The starting design was a 113-residue nanobody modelled against 5-formyltetrahydrofolate cyclo-ligase from Corynebacterium. Every structure and binding change described here came from computation, and none was measured.

Target sequence: MVMQPDSANPAAQKSQQRADFSARRKAMSPADRDTANRAILAYVEQLLHSTQAQRVAAYVPGALEPGGPELVEFLHQRCAELWLPCCLPKGVLQWGQYASPATLRPGRYNIPEPPAPYYPSSILEELDLIFVPALAASAKGIRLGKGAGFYDRALEGITTATALLLFQHEYPQDIATEAHDAGCDWTITPDKLWPNECRIFLP

Starting nanobody, numbered sequentially rather than by an antibody scheme: QVQLVESGGGLVQPGRSLRLSCAASGYTVSFLPNAWYRQAPGKQRELVASINPAGTTEYADSVKGRFTISRDNGKNTVYLQMNSLKPEDTAVYYCNVRRKGYWGQGTQVTVSS

In silico complex, binder last:
């Protein structure tokens, strides 16, 4: 069923967008995905260097996700600390430090997870940069996530700089938004490191 | 190592202008949000202005229309242009790298007859 452009139901619009972008990722050839991910990592390196980020959080990319299989080791070799998520029930994330591939363990959603000790998402405020997964984003850095709410909860109240990794056609997009949606600071696509037009909160 | 050095403060008459500078090292100013704060005697430090990597700016209501934050990427420097200064603007002004929490040492601005 095709969602109409003038729908008044943002939740249904988001659900249709998630399905569309997920299907486009599945349709990418492995060669195109690999080329895109290498270009993305080059911009990840530029962002790390220019910000002097040393304590970083990231996700472990799935087979179809931007960043690819080398993202975790790429960050580990370039940062003093790398923090990775652990999924808990009800869409809650905790965080542990990455040490090596041998120390990763199977996670709740078949995603490799770091070893203990684990910390609540408030640890993210102590970091320099957070790489956040998304399916698409607007020019203001408002992301379309997978719908489970993990990062919406984890980033609540967090002011640490954030960066999205996306494939070329996932940015910028017209994302159905809600009044409290906060934008990420950066988006990296294969062809550019994009500064997002997000608002800066005055505390 | 991030360092921020403020300059350009001084004593000025009401209605005059000053430009504050924040020379940054250890990061590229266009890659992180930067801000100016001020602290008047007996008051808490307050956020005055901010600029993000995209060039989006925010201002405290008390300075809107009078102050402008900007940056010069070639000099790796952030500026606060302060026009139509009032005695209420008297404070120590601090440069800050938002989202990392690094601060400069401050520069005094005094607006008095």
């Amino acid at each position: 069923m095709v969602m109409q452009p003038d729908s008044a139901n943002p939740a249904a619009q988001k659900s249709q967008q998630r399905a569309d972008f997920s299907a486009r990722r599945k349709a990418m050839s492995p060669a195109d995905r690999d080329t895109a991910n290498r270009a993305i990592l080059a911009y990840v390196e530029q962002l790390l260097h220019s910000t002097q980020a040393q304590r970083v959080a990231a996700y472990v990319p799935g087979a179809l996700e931007p960043g690819g299989p080398e993202l975790v080791e790429f960050l580990h070799q370039r940062c003093a600390e790398l923090w990775l998520p652990c999924c808990l029930p009800k869409g809650v994330l905790q965080w542990g430090q990455y040490a090596s591939p041998a120390t990763l363990r199977p996670g709740r959603y078949n995603i490799p997870e770091p070893p203990a000790p684990y910390y609540p998402s408030s640890i993210l405020e102590e970091l320099d940069l957070i790489f956040v997964p998304a399916l698409a984003a607007s020019a203001k850095g408002i992301r379309l996530g997978k719908g489970a709410g993990f990062y919406d909860r984890a980033l609540e109240g967090i002011t640490t700089a954030t960066a999205l990794l996306l494939f070329q056609h996932e940015y910028p997009q017209d994302i159905a938004t809600e009044a409290h949606d906060a934008g990420c600071d950066w988006t990296i696509t294969p062809d550019k490191l994009w500064p997002n037009e997000c608002r800066i909160f005055l505390p | 190592q991030v360092q921020l050095v403020e300059s350009g403060g001084g004593l000025v008459q009401p209605g005059r202008s000053l430009r504050l500078s924040c020379a940054a090292s250890g990061y590229t100013v266009s890659f992180l949000p930067n801000a100016w704060y001020r602290q008047a005697p007996g008051k808490q430090r307050e956020l005055v202005a901010s600029i993000n990597p995209a060039g989006t700016t925010e201002y405290a209501d008390s300075v809107k229309g009078r102050f402008t934050i900007s940056r010069d990427n070639g000099k790796n420097t952030v500026y606060l242009q302060m026009n139509s200064l009032k005695p209420e603007d008297t404070a120590v002004y601090y440069c800050n790298v938002r989202r990392k929490g690094y601060w400069g040492q401050g520069t005094q601005v005094t607006v008095s007859s």

The nanobody sat across a helix, nearby strands and the target's C-terminal tail. In CDR1, Thr28 made a backbone hydrogen bond with target Ser50, and Phe31 lay against target Ser50, Trp186 and Leu193. CDR2 followed the tail, where Asn52 hydrogen-bonded to the backbone of target Cys198 and Glu58 paired with target Arg199. In CDR3, Lys100 rested on target Asp128.

Each trial mutated the best design so far, called the parent. Mutations always refer to the nanobody.

## Trial 1: P53M

Pro53, in CDR2, packed against target Trp186. The P53M mutation compromised predicted affinity, and the parent stayed. No reliable pose emerged, so any explanation is tentative, but methionine may have been too long for this spot.

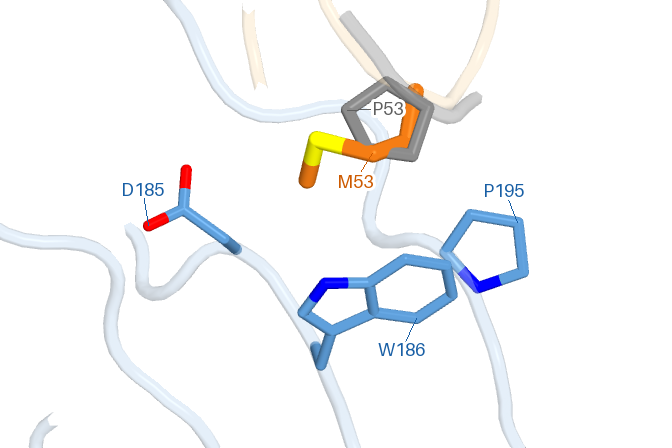
P53M near target Asp185, Trp186 and Pro195, with the old side chain in gray, the new one in orange and target residues in blue. These views use one predicted model apiece and draw its polar contacts as dashes; the discussion ignores those that don't recur across predictions.

## Trial 2: K100R

Lys100, in CDR3, leaned on target Asp128. With the parent as the baseline, K100R raised predicted affinity and was carried forward. Arginine can spread hydrogen bonds more widely than lysine, but the contacts did not explain the gain: its notable new neighbor was the similarly charged target Arg55.

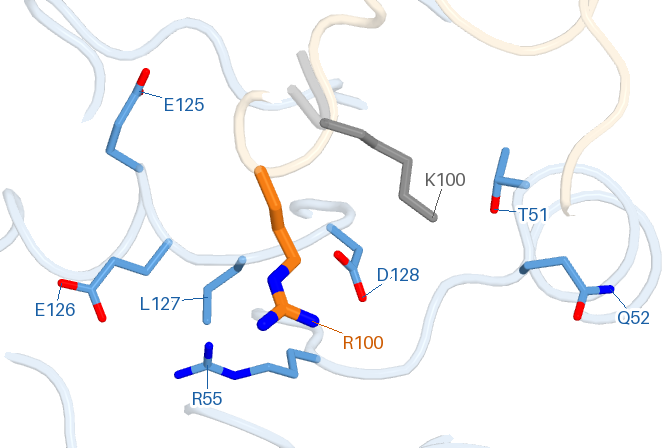
K100R with target Arg55, Glu125 and Asp128.

## Trial 3: P33R

Pro33, in CDR1, only grazed target Asp185 in this parent. Checked in silico, P33R looked like an upgrade and was kept. Arg33 formed a salt bridge with Asp185 and packed against target Ile200. The likely benefit was a long, positive side chain reaching an acid that proline could not pair with.

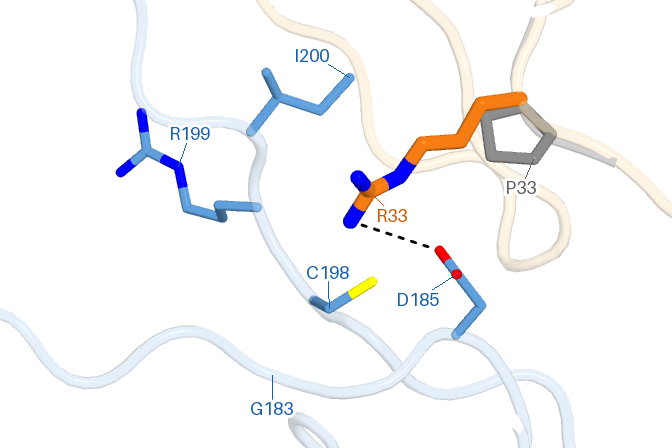
P33R with target Asp185 and Ile200.

## Trial 4: T28V

Thr28, in CDR1, shared a backbone hydrogen bond with target Ser50. The T28V mutation sharply reduced predicted affinity and was dropped. Valine preserved that bond and even packed against the serine, so the contacts left the loss unexplained. Threonine's hydroxyl may have mattered for solvation or loop shape.

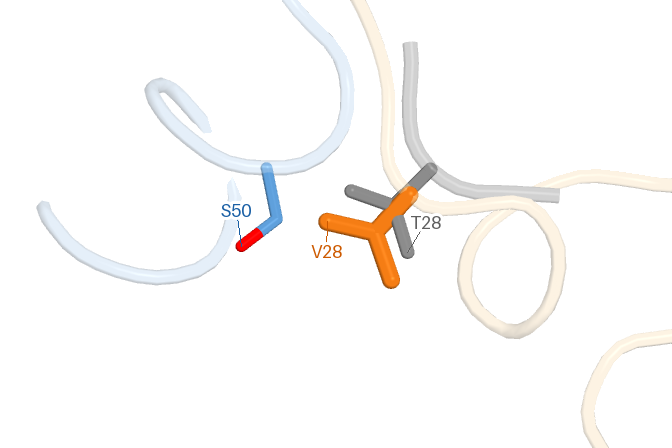
T28V beside target Ser50.

## Trial 5: Y27F and R33W

In CDR1, Tyr27 brushed target Ser50, Thr51 and Gln52, while Arg33 paired with target Asp185 and lay against Ile200. Relative to the parent, Y27F with R33W lowered predicted affinity greatly, and neither was retained. The complex could not be placed with confidence. Tryptophan cannot make a salt bridge, which is a plausible cause, but the two mutations were not tested separately.

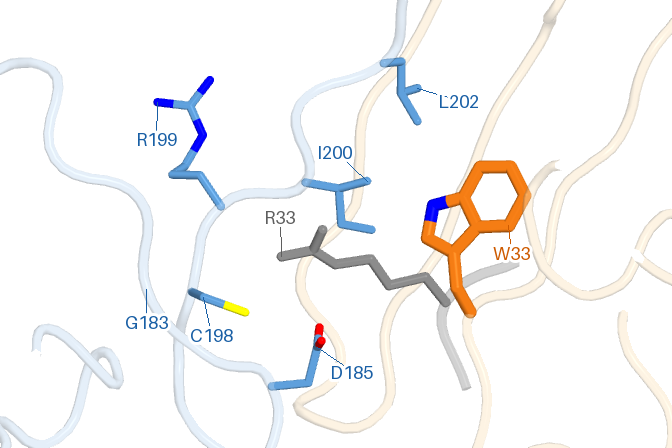
R33W with target Asp185, Cys198 and Ile200.

## Trial 6: N52G

Asn52, in CDR2, hydrogen-bonded to the backbone of target Cys198. In silico, N52G looked like a major downgrade, so the parent stood. Glycine made no lasting contact, and the salt bridge from Arg33 to target Asp185 disappeared too. This suggested that the asparagine helped position more of the interface than its own patch.

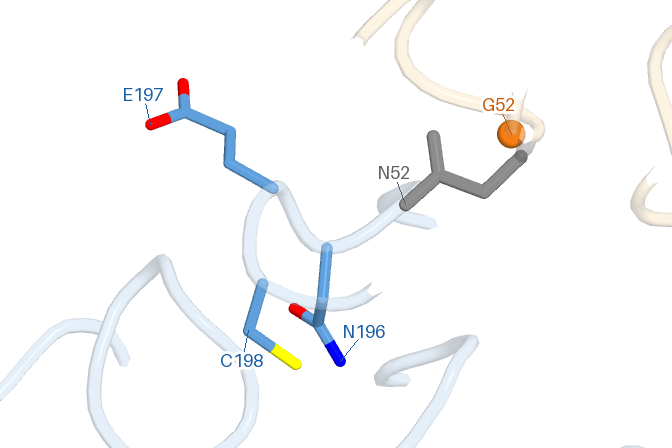
N52G with target Asn196, Glu197 and Cys198.

## Trial 7: R99Y

Arg99, in CDR3, had no consistent contact with the target. The R99Y mutation cut predicted affinity severely and was discarded. Tyrosine did pack against target Thr159, but fitting a rigid ring there may have disturbed how the loop sat.

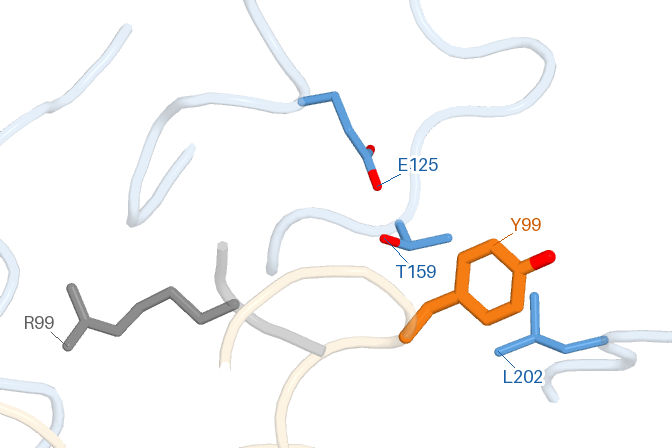
R99Y with target Glu125, Thr159 and Leu202, with the old binder laid onto the new pose.

## Trial 8: R98Y

Arg98, also in CDR3, lightly touched target Thr159. Against the parent, R98Y brought predicted affinity far down and was set aside. Tyrosine packed on Thr159, and nanobody Glu58 gained contact with target Leu202. These additions did not account for the drop, though arginine's charge or flexibility may have been missed.

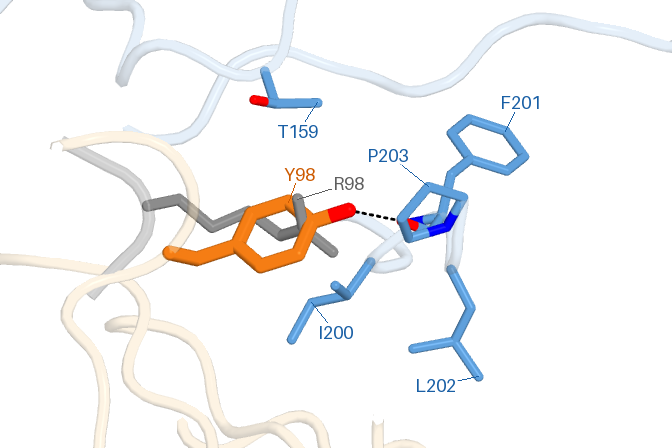
R98Y with target Thr159, Ile200 and Leu202.

## Trial 9: T56S

Thr56, in CDR2, skimmed target Glu197 and Cys198. Modelled, T56S looked like a steep downgrade and was not kept. Serine retained those light contacts and brushed target Ile200, while Glu58 again met target Leu202. The contacts offered no clear cause, although threonine's branched shape might have steadied the loop.

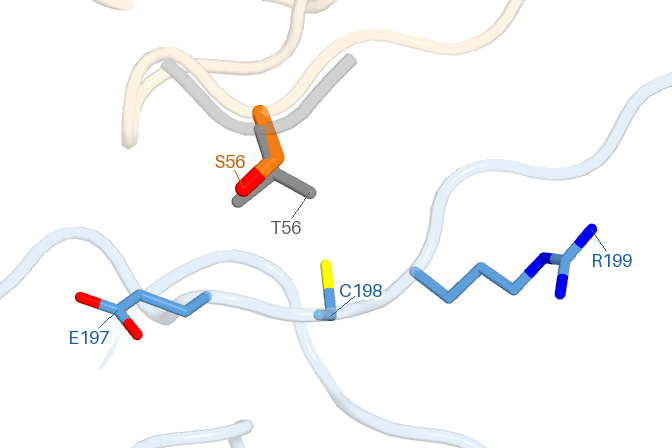
T56S with target Glu197, Cys198 and Arg199.

## Trial 10: Y59V

Tyr59, at the end of CDR2, had no stable contact with the target. The Y59V mutation left predicted affinity about the same, and the parent remained. Valine made no steady contact either, consistent with a position at the margin of the interface.

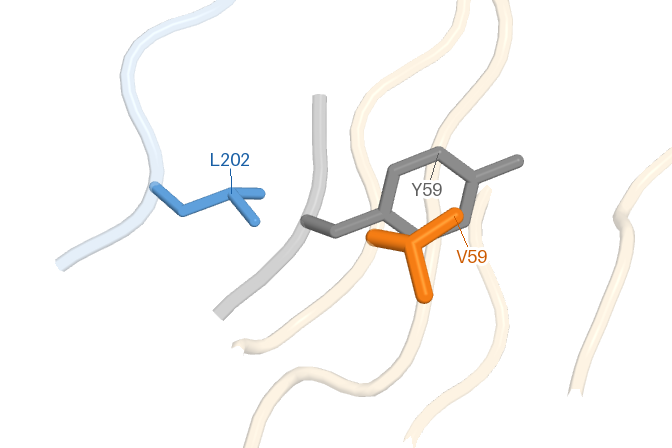
Y59V near target Leu202.

## Trial 11: S50M and P53V

In CDR2, the nanobody's Ser50 packed against target Ile200, and Pro53 against target Trp186. Compared with the parent, S50M with P53V raised predicted affinity, and both were carried forward.

Met50 stayed on Ile200, while Val53 spread across target Asp185, Trp186 and Pro195. Nanobody Tyr27, Leu47 and Asn52 also gained packing on target Thr51, Pro203 and Cys198, respectively. Methionine suits a greasy neighbor such as isoleucine, and compact valine may have fitted where methionine had not at position 53. Neither mutation could take the credit alone.

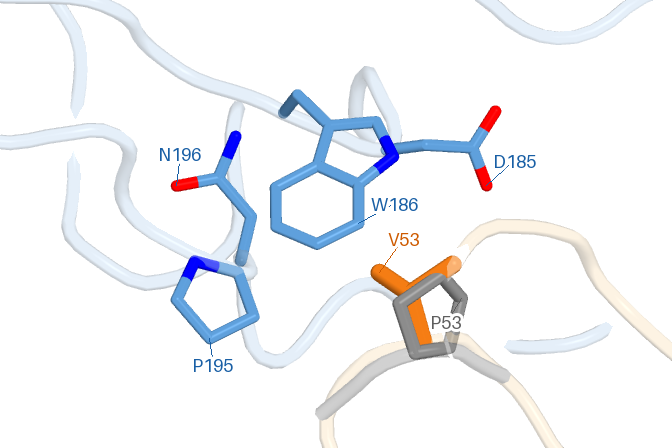
P53V with target Asp185, Trp186 and Pro195.

## Trial 12: F31V and R100K

Phe31 lay against target Leu47, Ser50 and Trp186 and made a backbone hydrogen bond to Trp186, while Arg100 now rested on target Glu125. Checked computationally, F31V with R100K looked like a large downgrade, and both were dropped.

Val31 kept the hydrogen bond and touched target Ser50, Thr51 and Trp186, but no longer reached Leu47. Lys100 stayed on Glu125. Nanobody Tyr27 and Thr28 lost their hold on the target helix, although Glu58 gained polar contacts with the tail. Both the missing ring and the reversal of trial 2 could have contributed.

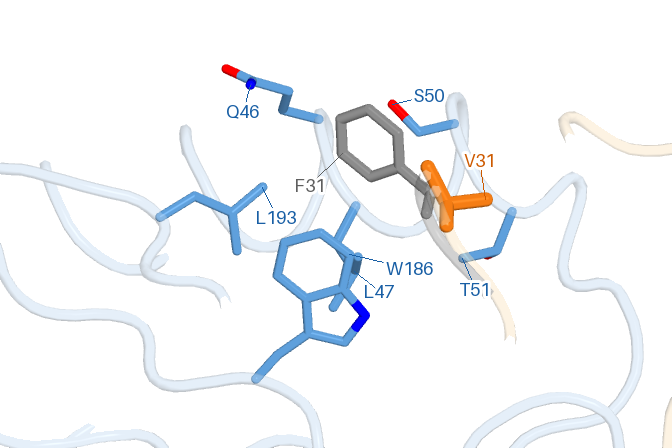
F31V with target Leu47, Ser50, Thr51 and Trp186.

## Trial 13: V53F

Val53 nestled against target Asp185, Trp186 and Pro195. The V53F mutation badly compromised predicted affinity and was rejected. As with methionine here, no trustworthy pose was found. Together, the two results suggested a site with room for proline or valine but little more.

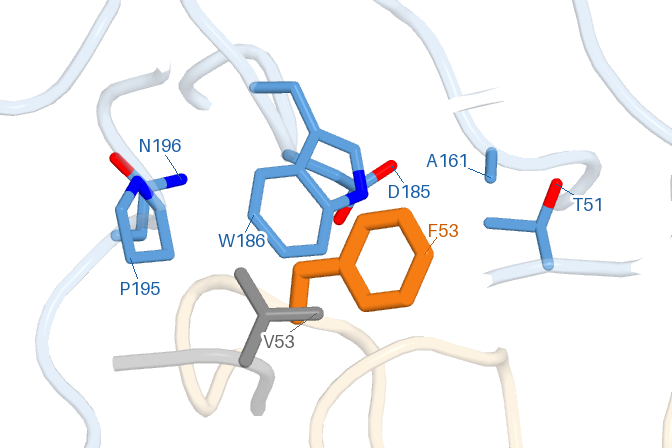
V53F with target Asp185, Trp186 and Pro195.

## Trial 14: Y59A

In this parent, Tyr59 just grazed target Leu202. From that baseline, Y59A raised predicted affinity and joined the design. Alanine also only grazed Leu202, but nanobody Asp61 gained a backbone hydrogen bond with target Pro203, as nanobody Leu47 lost contact with that proline. Less bulk may have let the tail settle differently. Valine had made little difference here, though it is larger than alanine and was tried in an earlier parent.

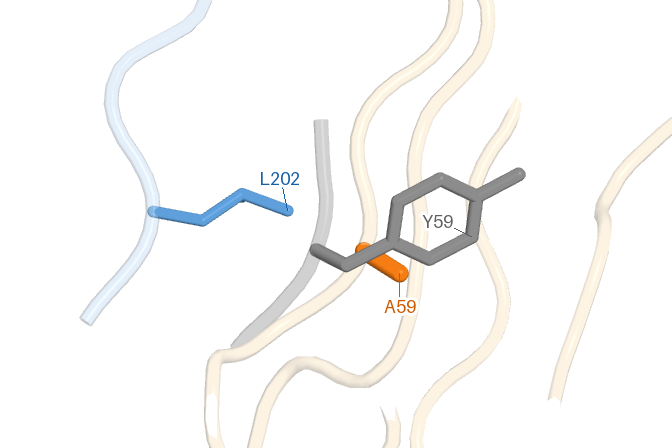
Y59A near target Leu202.

## Trial 15: R99G

Arg99 still had no steady partner on the target. In silico, R99G looked like an upgrade and was adopted. Glycine only brushed target Glu125, Leu127, Thr159 and Thr160, but neighboring Arg100 gained hydrogen bonds to the backbones of target Thr51 and Asp128. Met50 also reached target Leu202, while the Tyr27 packing and the Asp61 hydrogen bond were lost.

Removing the side chain probably let CDR3 bend or approach more closely, a reading that also fitted the poor result with tyrosine.

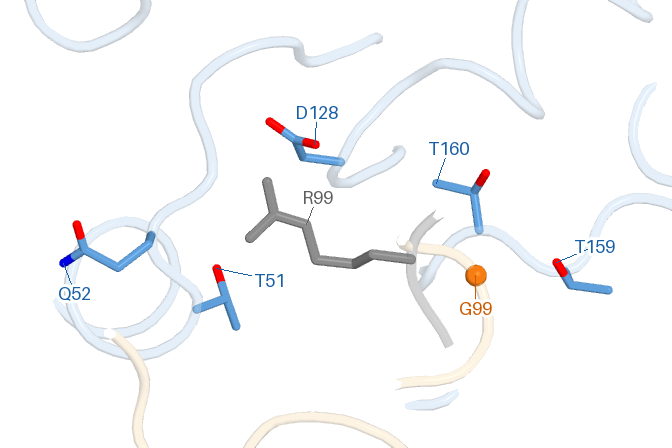
R99G with target Thr51, Asp128, Thr159 and Thr160.

## Trial 16: F31L

Phe31 now packed against target Leu47, Ser50, Thr51, Trp186 and Leu193, with its backbone bonded to Trp186. The F31L mutation greatly weakened predicted affinity and was not retained.

Leucine held on only to target Ser50. The Thr28 hydrogen bond and some CDR2 packing also vanished, despite new contacts from nanobody Leu47 and Arg98. Hydrophobicity alone seemed insufficient, and the broad ring was probably needed to span helix and strands, in line with the valine variant.

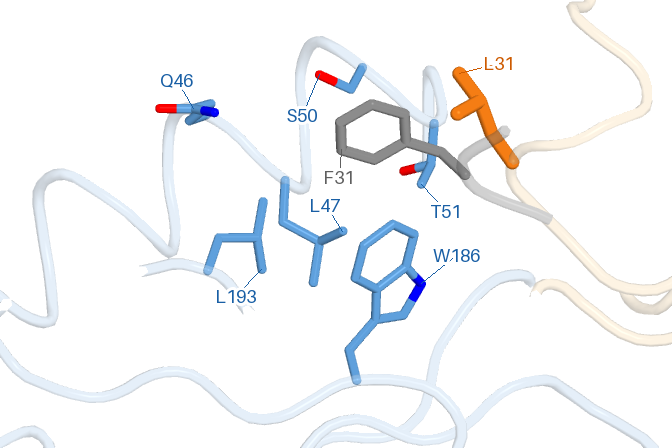
F31L with target Leu47, Ser50, Trp186 and Leu193.

## Trial 17: R100F

Arg100 formed a salt bridge with target Asp128 and hydrogen-bonded to the backbones of Thr51 and Asp128. Set against the parent, R100F lowered predicted affinity and was dropped. Phenylalanine packed on target Thr51 and Gln52, and Met50 lost target Leu202. The ring offered neither charge nor hydrogen-bond donors, which this polar patch apparently favored.

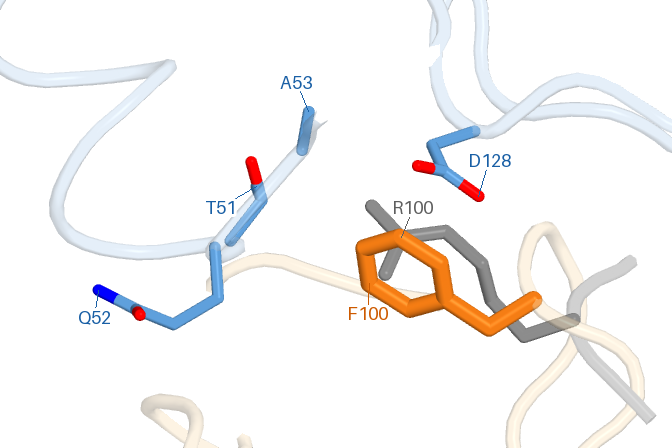
R100F with target Thr51, Gln52 and Asp128.

## Trial 18: N52Q

Asn52 hydrogen-bonded to the backbone of target Cys198 and packed against Cys198 and Ile200. Modelled, N52Q looked like a downgrade, and the parent stayed. Glutamine kept the packing but lost the hydrogen bond. Val53 also slipped off target Asp185, while Tyr27 regained target Thr51. The extra methylene likely put the amide out of register, so neither glutamine nor glycine could supply asparagine's bond.

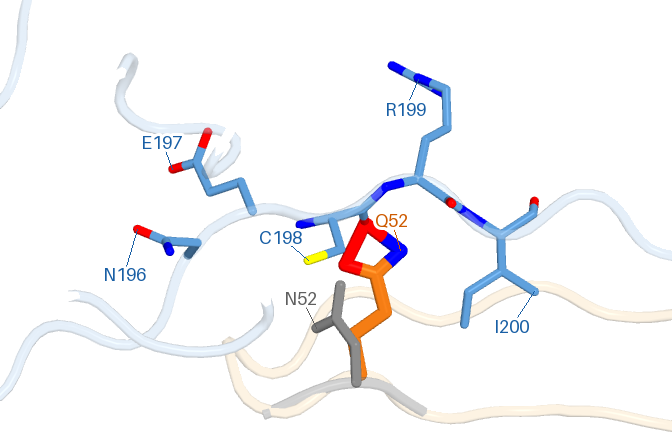
N52Q with target Glu197, Cys198 and Ile200.

## The final design

The best design was the one from trial 15, carrying P33R, S50M, P53V, Y59A, R99G and K100R. Its predicted binding was far better than that of the start, and its interface was modelled with confidence.

Final sequence: QVQLVESGGGLVQPGRSLRLSCAASGYTVSFLRNAWYRQAPGKQRELVAMINVAGTTEAADSVKGRFTISRDNGKNTVYLQMNSLKPEDTAVYYCNVRGRGYWGQGTQVTVSS

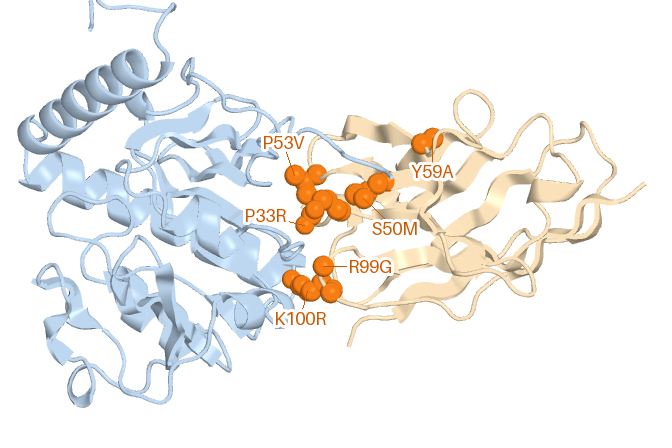
The final complex, with the target in pale blue, the nanobody in pale orange and side chains that differ from the start as orange spheres.

## What the target wants

The predictions favored an aromatic anchor at nanobody position 31, with phenylalanine spanning the target's helix and Trp186. They also favored arginines at 33 and 100, paired with target Asp185 and Asp128 and bonded to nearby backbone. Along the target's tail, they preferred asparagine at 52 for its reach to the Cys198 backbone. Methionine at 50, on target Ile200 and Leu202, and valine at 53, on target Trp186 and Pro195, were favored as a pair.

At the edges, the predictions favored small residues, alanine at 59 and glycine at 99. They also supported keeping Thr28, Thr56 and Arg98, for reasons the contacts did not reveal. The changes they argued against were large side chains at 53, smaller aliphatic ones at 31, a longer or absent side chain at 52, and aromatic replacements at 98, 99 and 100.